Designing a minibinder against bacterial ribosomal protein bL28

The target is the bacterial large ribosomal subunit protein bL28.

Target sequence: MSRACEITGKKHQTGHNVSHSNIKTKRRFMVNLNNVTLFSESLKRKFRFRIASSTLRTIDKHGGLDQYLNKTSSRLLTDKALKLKKQIEKNVSQKAN

Starting binder sequence: SDKEKEFYRLYYEYQRLDAIVDYLIAQGEVDSAAFKYYYRQLTETFHEMYDAYEAWIAEEAQQ

Folding the sequences together gives this model.
């Protein structure tokens, strides 16, 4: 069963075909590396997402989770990420009052 | 190898930073300078750890 990025829906990017005696240990770290803590500054809450490392680099380039979601078309987001985007939009509207 | 050691060092540093960030969020300290510092460190360490992991795996595949 493939593991897709919980923000973009893209396939998991951290796997290598490695033929070494410690494959089980390396696979365990590989799984842990996919779960990233992302913090929403507007919601003041952390979220854990299984994401591709390239997506995290893009998020950092935008200046954070909130900025990334604001700039990313909703049609490119998973349902989980879209719900988060909408929560952020609602919270920003209320704070502006 | 040196690459394996570097990965483990970063992995444990990442785990420590994650716990610190977790604690600060639970305490409501998300506007503090400490939180901003540790969250920045957490994300920077993740990228270093991922790159170290990839370097380690690529080196071992050459062997």
């Amino acid at each position: 069963m493939s593991r897709a990025c919980e923000i973009t829906g893209k396939k998991h990017q951290t796997g290598h075909n490695v033929s070494h005696s410690n494959i089980k240990t390396k696979r365990r770290f590989m799984v842990n590396l996919n779960n990233v803590t992302l913090f929403s500054e507007s919601l003041k809450r952390k979220f854990r997402f299984r994401i591709a490392s390239s997506t995290l680099r893009t998020i950092d380039k935008h200046g954070g989770l909130d900025q990334y979601l604001n700039k990313t078309s909703s049609r490119l987001l998973t349902d989980k990420a879209l719900k988060l985007k909408k929560q952020i939009e609602k919270n920003v509207s209320q704070k502006a009052n | 190898s040196d690459k394996e050691k570097e990965f483990y060092r970063l992995y444990y540093e990442y785990q420590r930073l994650d716990a610190i960030v977790d604690y600060l969020i639970a305490q409501g300290e998300v506007d503090s300078a400490a939180f901003k510092y540790y969250y920045r460190q957490l994300t920077e360490t993740f990228h270093e750890m991922y790159d170290a992991y990839e370097a380690w795996i690529a080196e071992e595949a050459q062997q």

Every structure and outcome described here is a model's prediction, unverified by measurement.

Problem: If the binder carried Y11L/Y50Q, would its predicted binding get stronger?

Solution: No, predicted binding would stay about the same. Each binder helix gives up a tyrosine, but the model cannot place the binder reliably before or after, so there are no contacts to interpret. The starting sequence remains the working design.

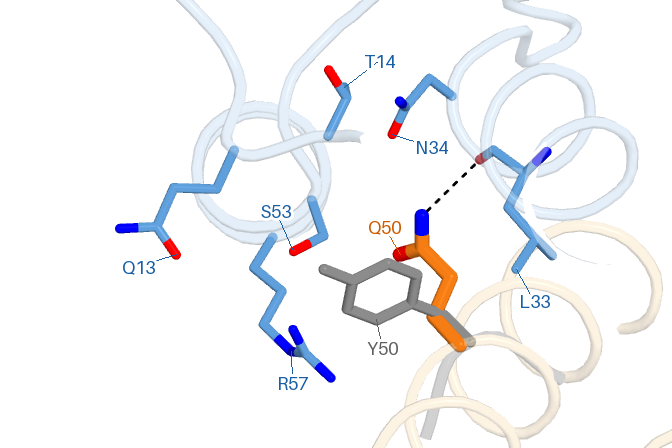
Y50Q near target L33, N34 and S53, with the old side chain gray, the new one orange and target residues blue. Dashes in these pictures mark polar contacts in a single prediction; the text goes by what most predictions agree on, which may be fewer bonds.

Problem: Does D22Q/V30E strengthen the modelled binding?

Solution: No, modelled binding gets weaker, and the pair is dropped. It removes a negative charge from the binder's first helix and adds one to the loop. With the docking still uncertain, no contact explains the loss.

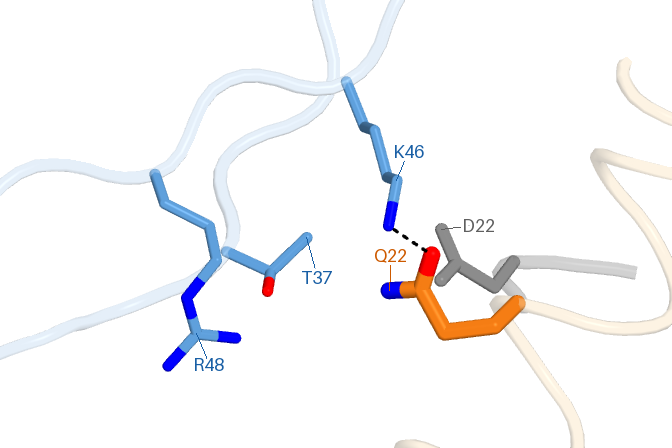
D22Q with target T37, K46 and R48.

Problem: True or false: relative to the working design, F35N/Y53E is predicted to favor binding.

Solution: False; it is predicted to disfavor binding and is set aside. Two aromatic residues in the binder's second helix become polar. Losing nonpolar surface may matter, but there is no dependable arrangement against which to check that idea.

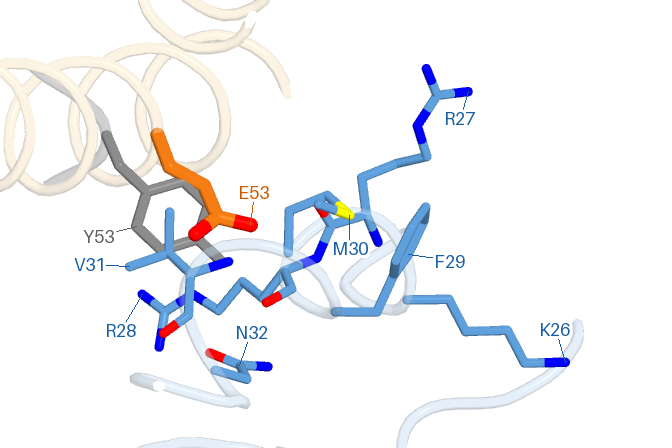
Y53E beside the target stretch from K26 to N32.

Problem: Is F35M expected to enhance or reduce affinity?

Solution: It is expected to do neither. A flexible nonpolar chain replaces a ring early in the second helix, and the binder's placement remains unresolved. The working design keeps F35.

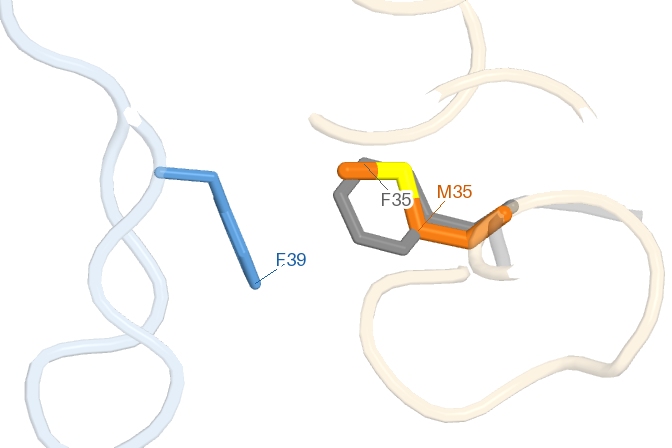
F35M next to target F39.

Problem: Could H47F weaken the predicted interaction?

Solution: Unlikely; it is predicted to strengthen it. The binder now takes up a well-defined position, with its F47, on the second helix, resting against L56, R57 and D60 of a target helix. Phenylalanine is larger and less polar than histidine, which probably suits the leucine and the carbon stems of the two charged residues. H47F enters the working design.

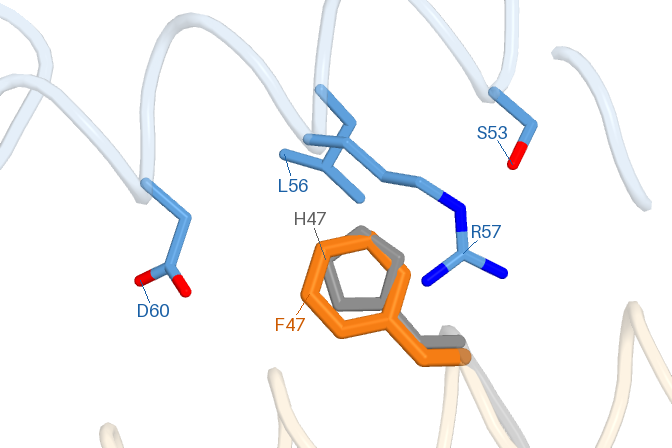
H47F with target S53, L56, R57 and D60.

Problem: If the binder carried Y39L/F46S, would its computed binding get stronger?

Solution: No, computed binding would hardly change, and neither second-helix substitution is kept. Binder L39 still touches target F39 but loses the tyrosine's hydrogen bond to that residue's backbone. Binder F46 lies against target L33, V36 and L56, whereas serine only grazes the last two. Gains elsewhere may compensate: binder Y14 and L42 engage target T37, and binder D18 forms a salt bridge with target K46.

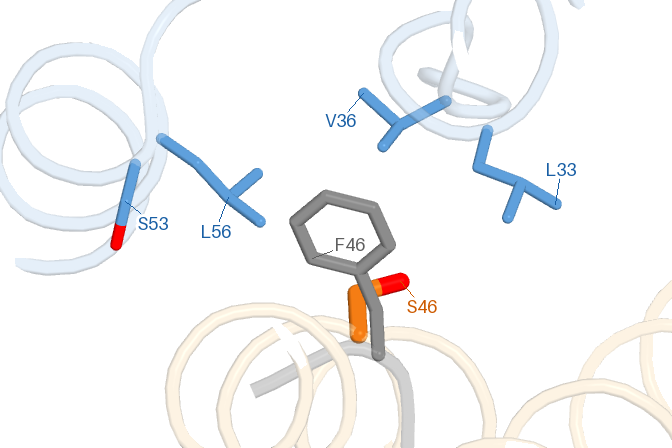
F46S with target L33, V36 and L56.

Problem: Does F47N/D51F strengthen the predicted binding?

Solution: No, predicted binding gets far weaker, and the variant is discarded. The second helix loses both the ring that meets target L56, R57 and D60 and the aspartate that pairs with target R57, and the binder no longer docks reliably. A need for nonpolar bulk at binder position 47 would fit, though this variant cannot separate the two substitutions.

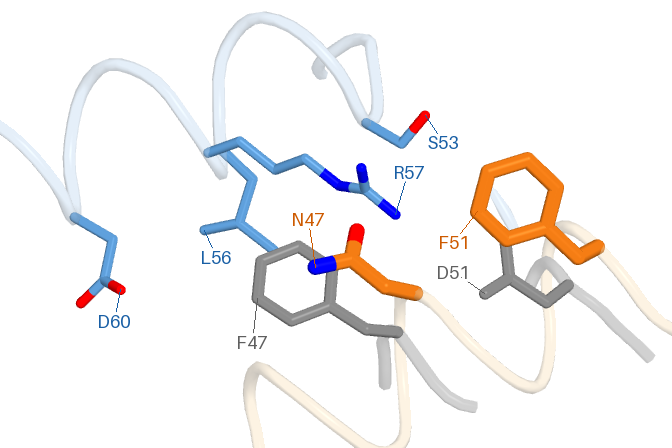
F47N/D51F with target L56, R57 and D60.

Problem: True or false: V30T would favor binding in the model.

Solution: False; modelled binding would be essentially unaffected. Valine in the binder's loop touches target F39 and K44, while threonine, similar in shape but more polar, touches only F39. The lost contact seems to matter little, and the working design is unchanged.

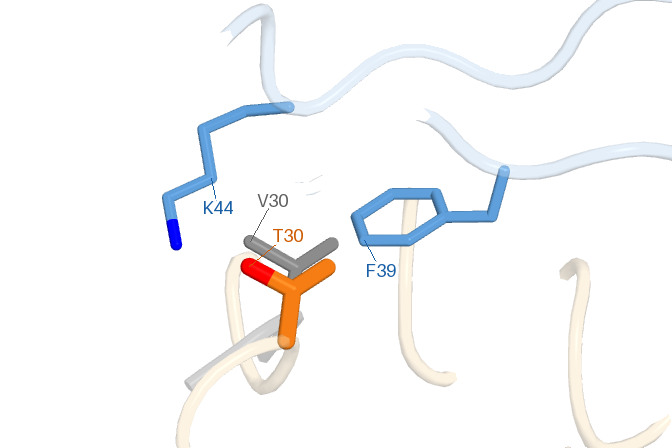
V30T beside target F39 and K44.

Problem: Is V21L/Y53K expected to enhance or reduce affinity?

Solution: It is expected to enhance it, and both substitutions are carried forward. Binder position 21, in the first helix, makes no lasting target contact either way. On the second helix, Y53 hydrogen-bonds to the backbone of target K26 and lies against target F29, M30 and L33. Lysine keeps the M30 contact and hydrogen-bonds to target N34, a role suited to its long stem and polar tip.

Elsewhere, binder Y14 and L42 engage target T37 and binder D18 pairs with target K46, while binder F47 leaves target D60 and binder D51 loses its salt bridge to target R57. A closer fit to the target's strands may explain the gain, but neither substitution can be credited alone.

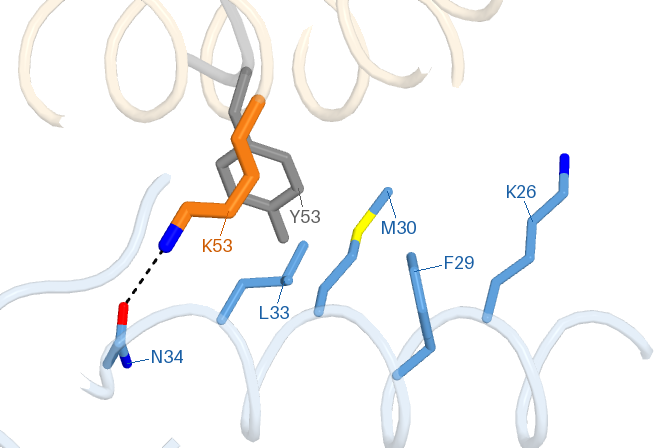
Y53K with target K26, F29, M30, L33 and N34.

Problem: Could F46L weaken the modelled interaction?

Solution: Yes, it is predicted to weaken it, so the binder keeps F46. Leucine touches target V36 and L56 just as the ring does, and contacts even appear elsewhere, including a hydrogen bond from binder Y50 to the backbone of target I51. The contacts do not explain this loss.

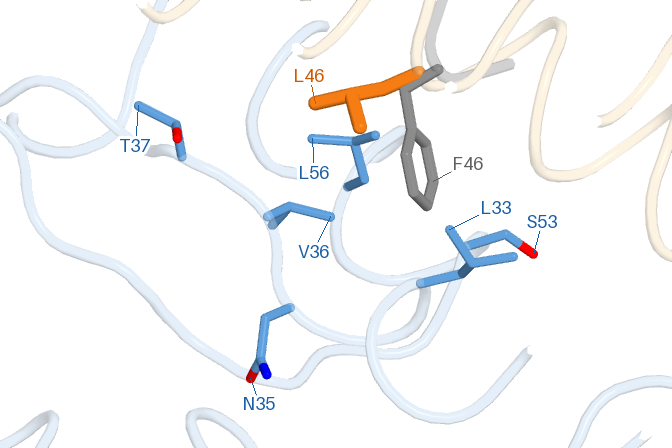
F46L with target V36, T37 and L56.

Problem: If the binder carried V30T/F46Q, would its predicted binding get stronger?

Solution: Yes, predicted binding would get far stronger, and both join the working design. Binder T30 again keeps target F39 and releases target K44. Binder Q46 leaves target L56, stays against target V36 and adds a hydrogen bond to the backbone of target T37. The binder shifts: its Y14 trades a bond to the T37 backbone for bonds to the side chains of target T37 and R48, its D18 loses a bond to T37, and its E60 loses a salt bridge to target K26.

Glutamine's amide can satisfy an exposed strand backbone, as phenylalanine and leucine cannot, and serine may be too short to reach. Since V30T alone is neutral in an earlier design, F46Q is the likelier cause, although it is not tested alone.

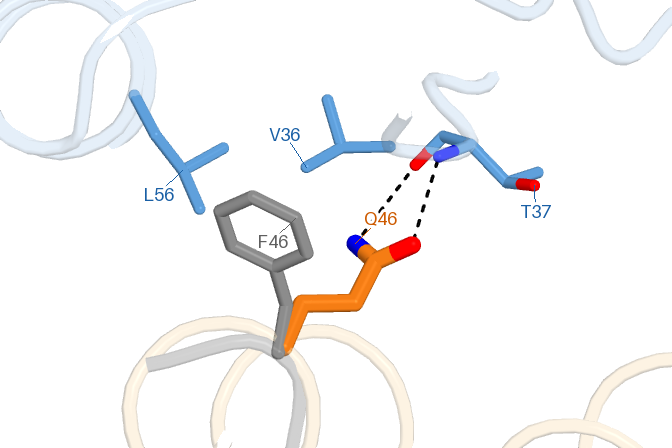
F46Q with target V36, T37 and L56, the old binder overlaid on the new pose.

Problem: Does F47Y/A61P strengthen the computed binding?

Solution: No, computed binding gets weaker, and the pair is dropped. Binder Y47 retains target L56 and R57 and hydrogen-bonds to target D60. Near the end of the same helix, proline loses alanine's faint contact with target K24. The hydroxyl may be costly to bury, or proline may fray the helix; the variant cannot tell us which.

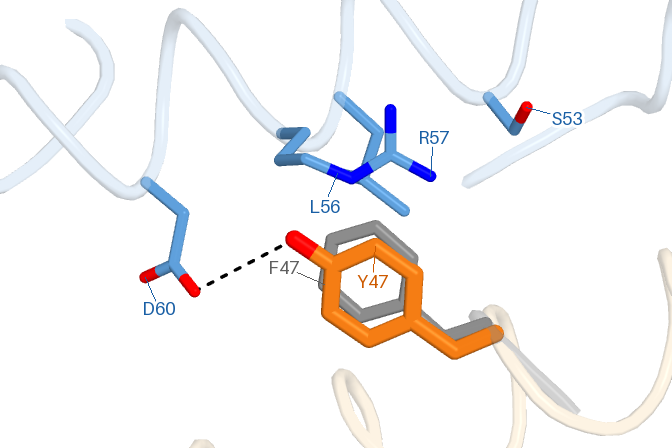
F47Y with target L56, R57 and D60.

Problem: True or false: relative to the working design, T30E/Y39V is predicted to favor binding.

Solution: False; it is predicted to disfavor binding strongly and is not kept. Binder E30 touches target F39 and adds target K44, but binder V39 loses both the tyrosine's contact with F39 and its hydrogen bond to that backbone. The earlier Y39L variant keeps the contact without the bond and is tolerated, so reaching F39 may be what counts. Valine also suits helices poorly, and the glutamate may share the blame.

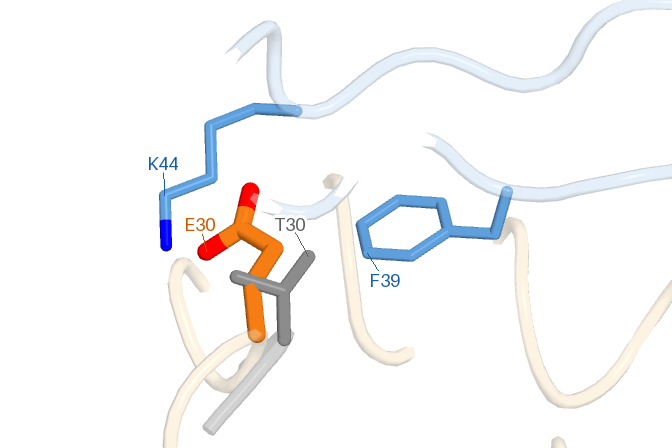
T30E beside target F39 and K44.

Problem: Is D18P/E54I expected to enhance or reduce affinity?

Solution: It is expected to reduce it greatly, and the working design stands. Binder D18 holds target K46 through a salt bridge and a backbone hydrogen bond, while proline scarcely reaches it. Binder Y14 also loses its snug fit against target T37 and its bond to target R48. On the second helix, I54 only brushes target V31 and N32, much as E54 brushes N32. Lost charge pairing and a distorted first helix are plausible causes, though D18P is not isolated.

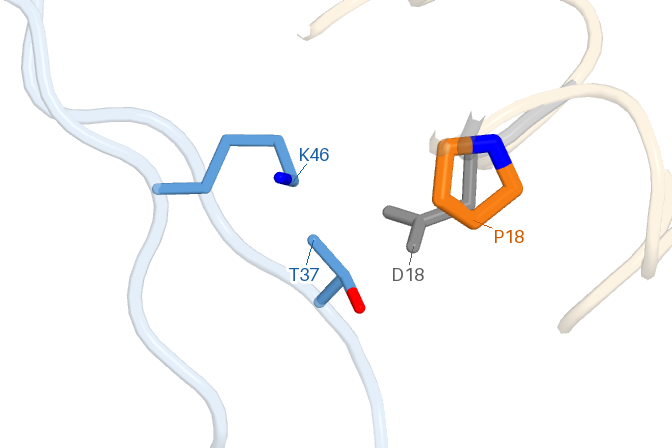
D18P with target T37 and K46.

Problem: Could F47V weaken the predicted interaction?

Solution: Yes, it is predicted to weaken it severely. Binder F47 spans target L56, R57 and D60 in the working design, whereas valine reaches only L56. The short, branched side chain apparently cannot cover this face of the target helix, so phenylalanine stays.

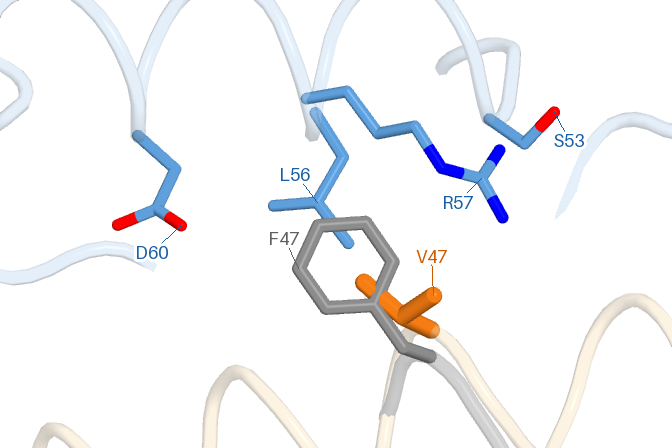
F47V with target L56, R57 and D60.

Problem: If the binder carried Y50T, would its modelled binding get stronger?

Solution: No, modelled binding would weaken instead, and the variant is dropped. From the second helix, binder Y50 touches target N34, V36, A52 and S53, bonds to the backbone of target I51, and bonds through its own backbone to target N32. Threonine retains only N34 and S53, and binder K53 loses its bond to N34. Those losses may contribute, as may threonine's branched shape, which is awkward in a helix.

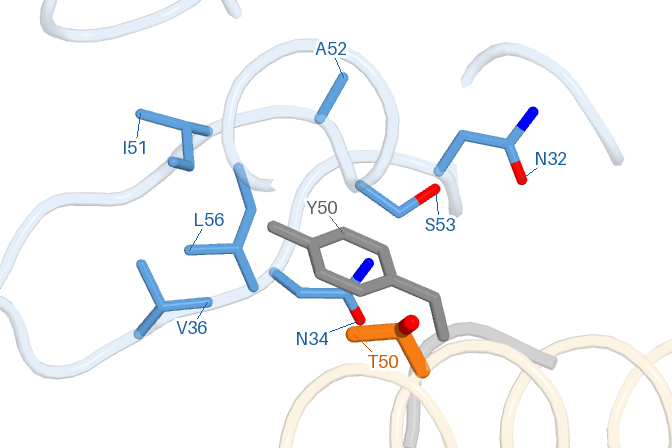
Y50T with target N32, N34, V36, I51, A52 and S53.

Problem: Does Y50A strengthen the predicted binding?

Solution: No, predicted binding stays about the same, and the binder keeps Y50. Alanine touches only target S53, and binder K53 again loses target N34. However, K53 now bonds to the backbone of target V31, binder D51 pairs with target R57, and binder W56 meets target M30. These gains and alanine's preference for helices may offset the missing ring. Lost bulk alone therefore cannot explain the threonine result.

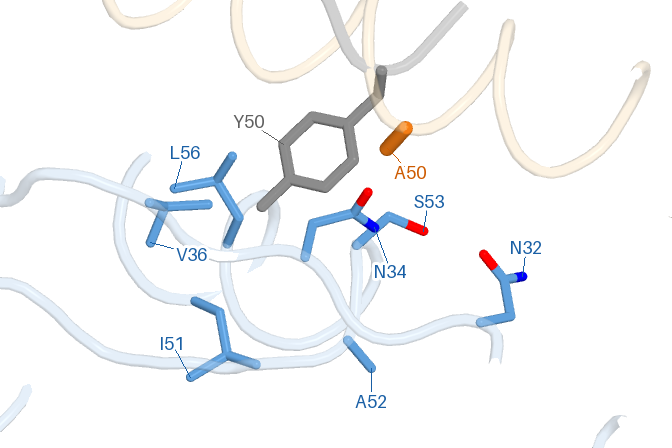
Y50A with target N34, V36, I51 and S53.

Problem: True or false: F47M would favor binding in the model.

Solution: False; it would disfavor modelled binding and is not adopted. Methionine reaches the same target L56, R57 and D60, and the binder even gains contacts, including a salt bridge from its D51 to target R57. The contacts do not account for the decline; perhaps a flat, rigid ring fits better than a flexible chain.

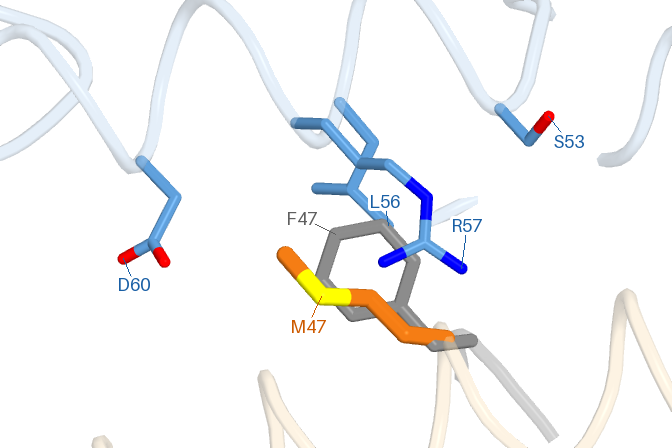
F47M with target L56, R57 and D60.

Problem: Is D31E/E48K expected to enhance or reduce affinity?

Solution: It is expected to do neither, and the working design is unchanged. Either acid at binder loop position 31 forms a salt bridge with target K44, so the extra length seems tolerated. The charge reversal at binder position 48, in the second helix, falls where neither side chain consistently meets the target.

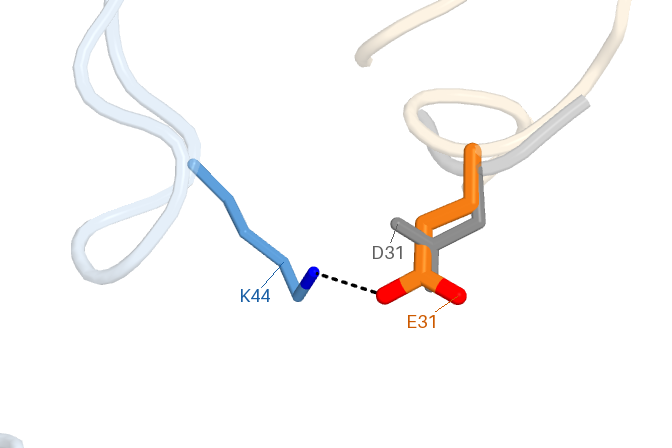
D31E beside target K44.

The best design overall carries V21L/V30T/F46Q/H47F/Y53K. It has a confidently modelled interface and is predicted to bind far better than the starting binder.

Final binder sequence: SDKEKEFYRLYYEYQRLDAILDYLIAQGETDSAAFKYYYRQLTETQFEMYDAKEAWIAEEAQQ

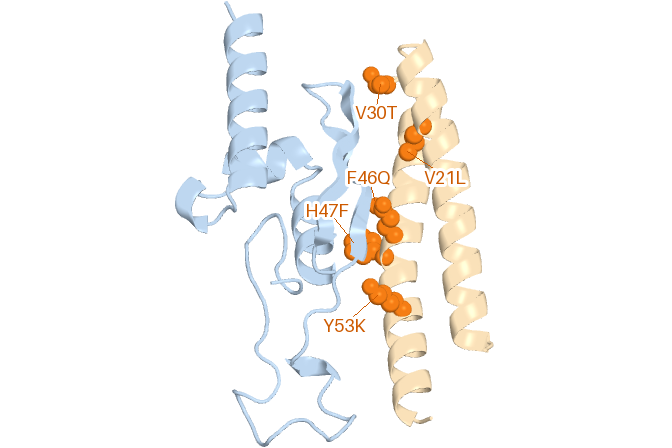
The whole final complex, with the target pale blue, the binder pale orange and the side chains that differ from the start as orange spheres.

What does this target want from a binder? Most clearly, the predictions favor phenylalanine at binder position 47, lying across target L56, R57 and D60. Along the target's strands they favor well-placed hydrogen bonds, with binder Q46 reaching the backbone of target T37 and binder Y14 reaching target T37 and R48. Binder K53 adds a bond to target N34. The support for Q46 and K53 comes from paired substitutions, alongside T30 and L21 respectively.

The favored design also surrounds target F39 with binder I25, T30, F35 and Y39, and position 39 seems to need a side chain large enough to reach it. Complementary charges complete the modelled interface: binder D18 and D22 meet target K46, an acid at binder position 31 meets target K44, and binder R40 meets target D60, although none of these pairs is tested alone. Binder position 50 accepts tyrosine or alanine, so a residue with many contacts is not necessarily indispensable.

In the binder, the predictions argue against valine or methionine at 47, leucine at 46 and threonine at 50. Less certainly, because the evidence comes from paired substitutions, they also discourage polar side chains at 47, valine at 39, glutamate at 30 and proline within either helix.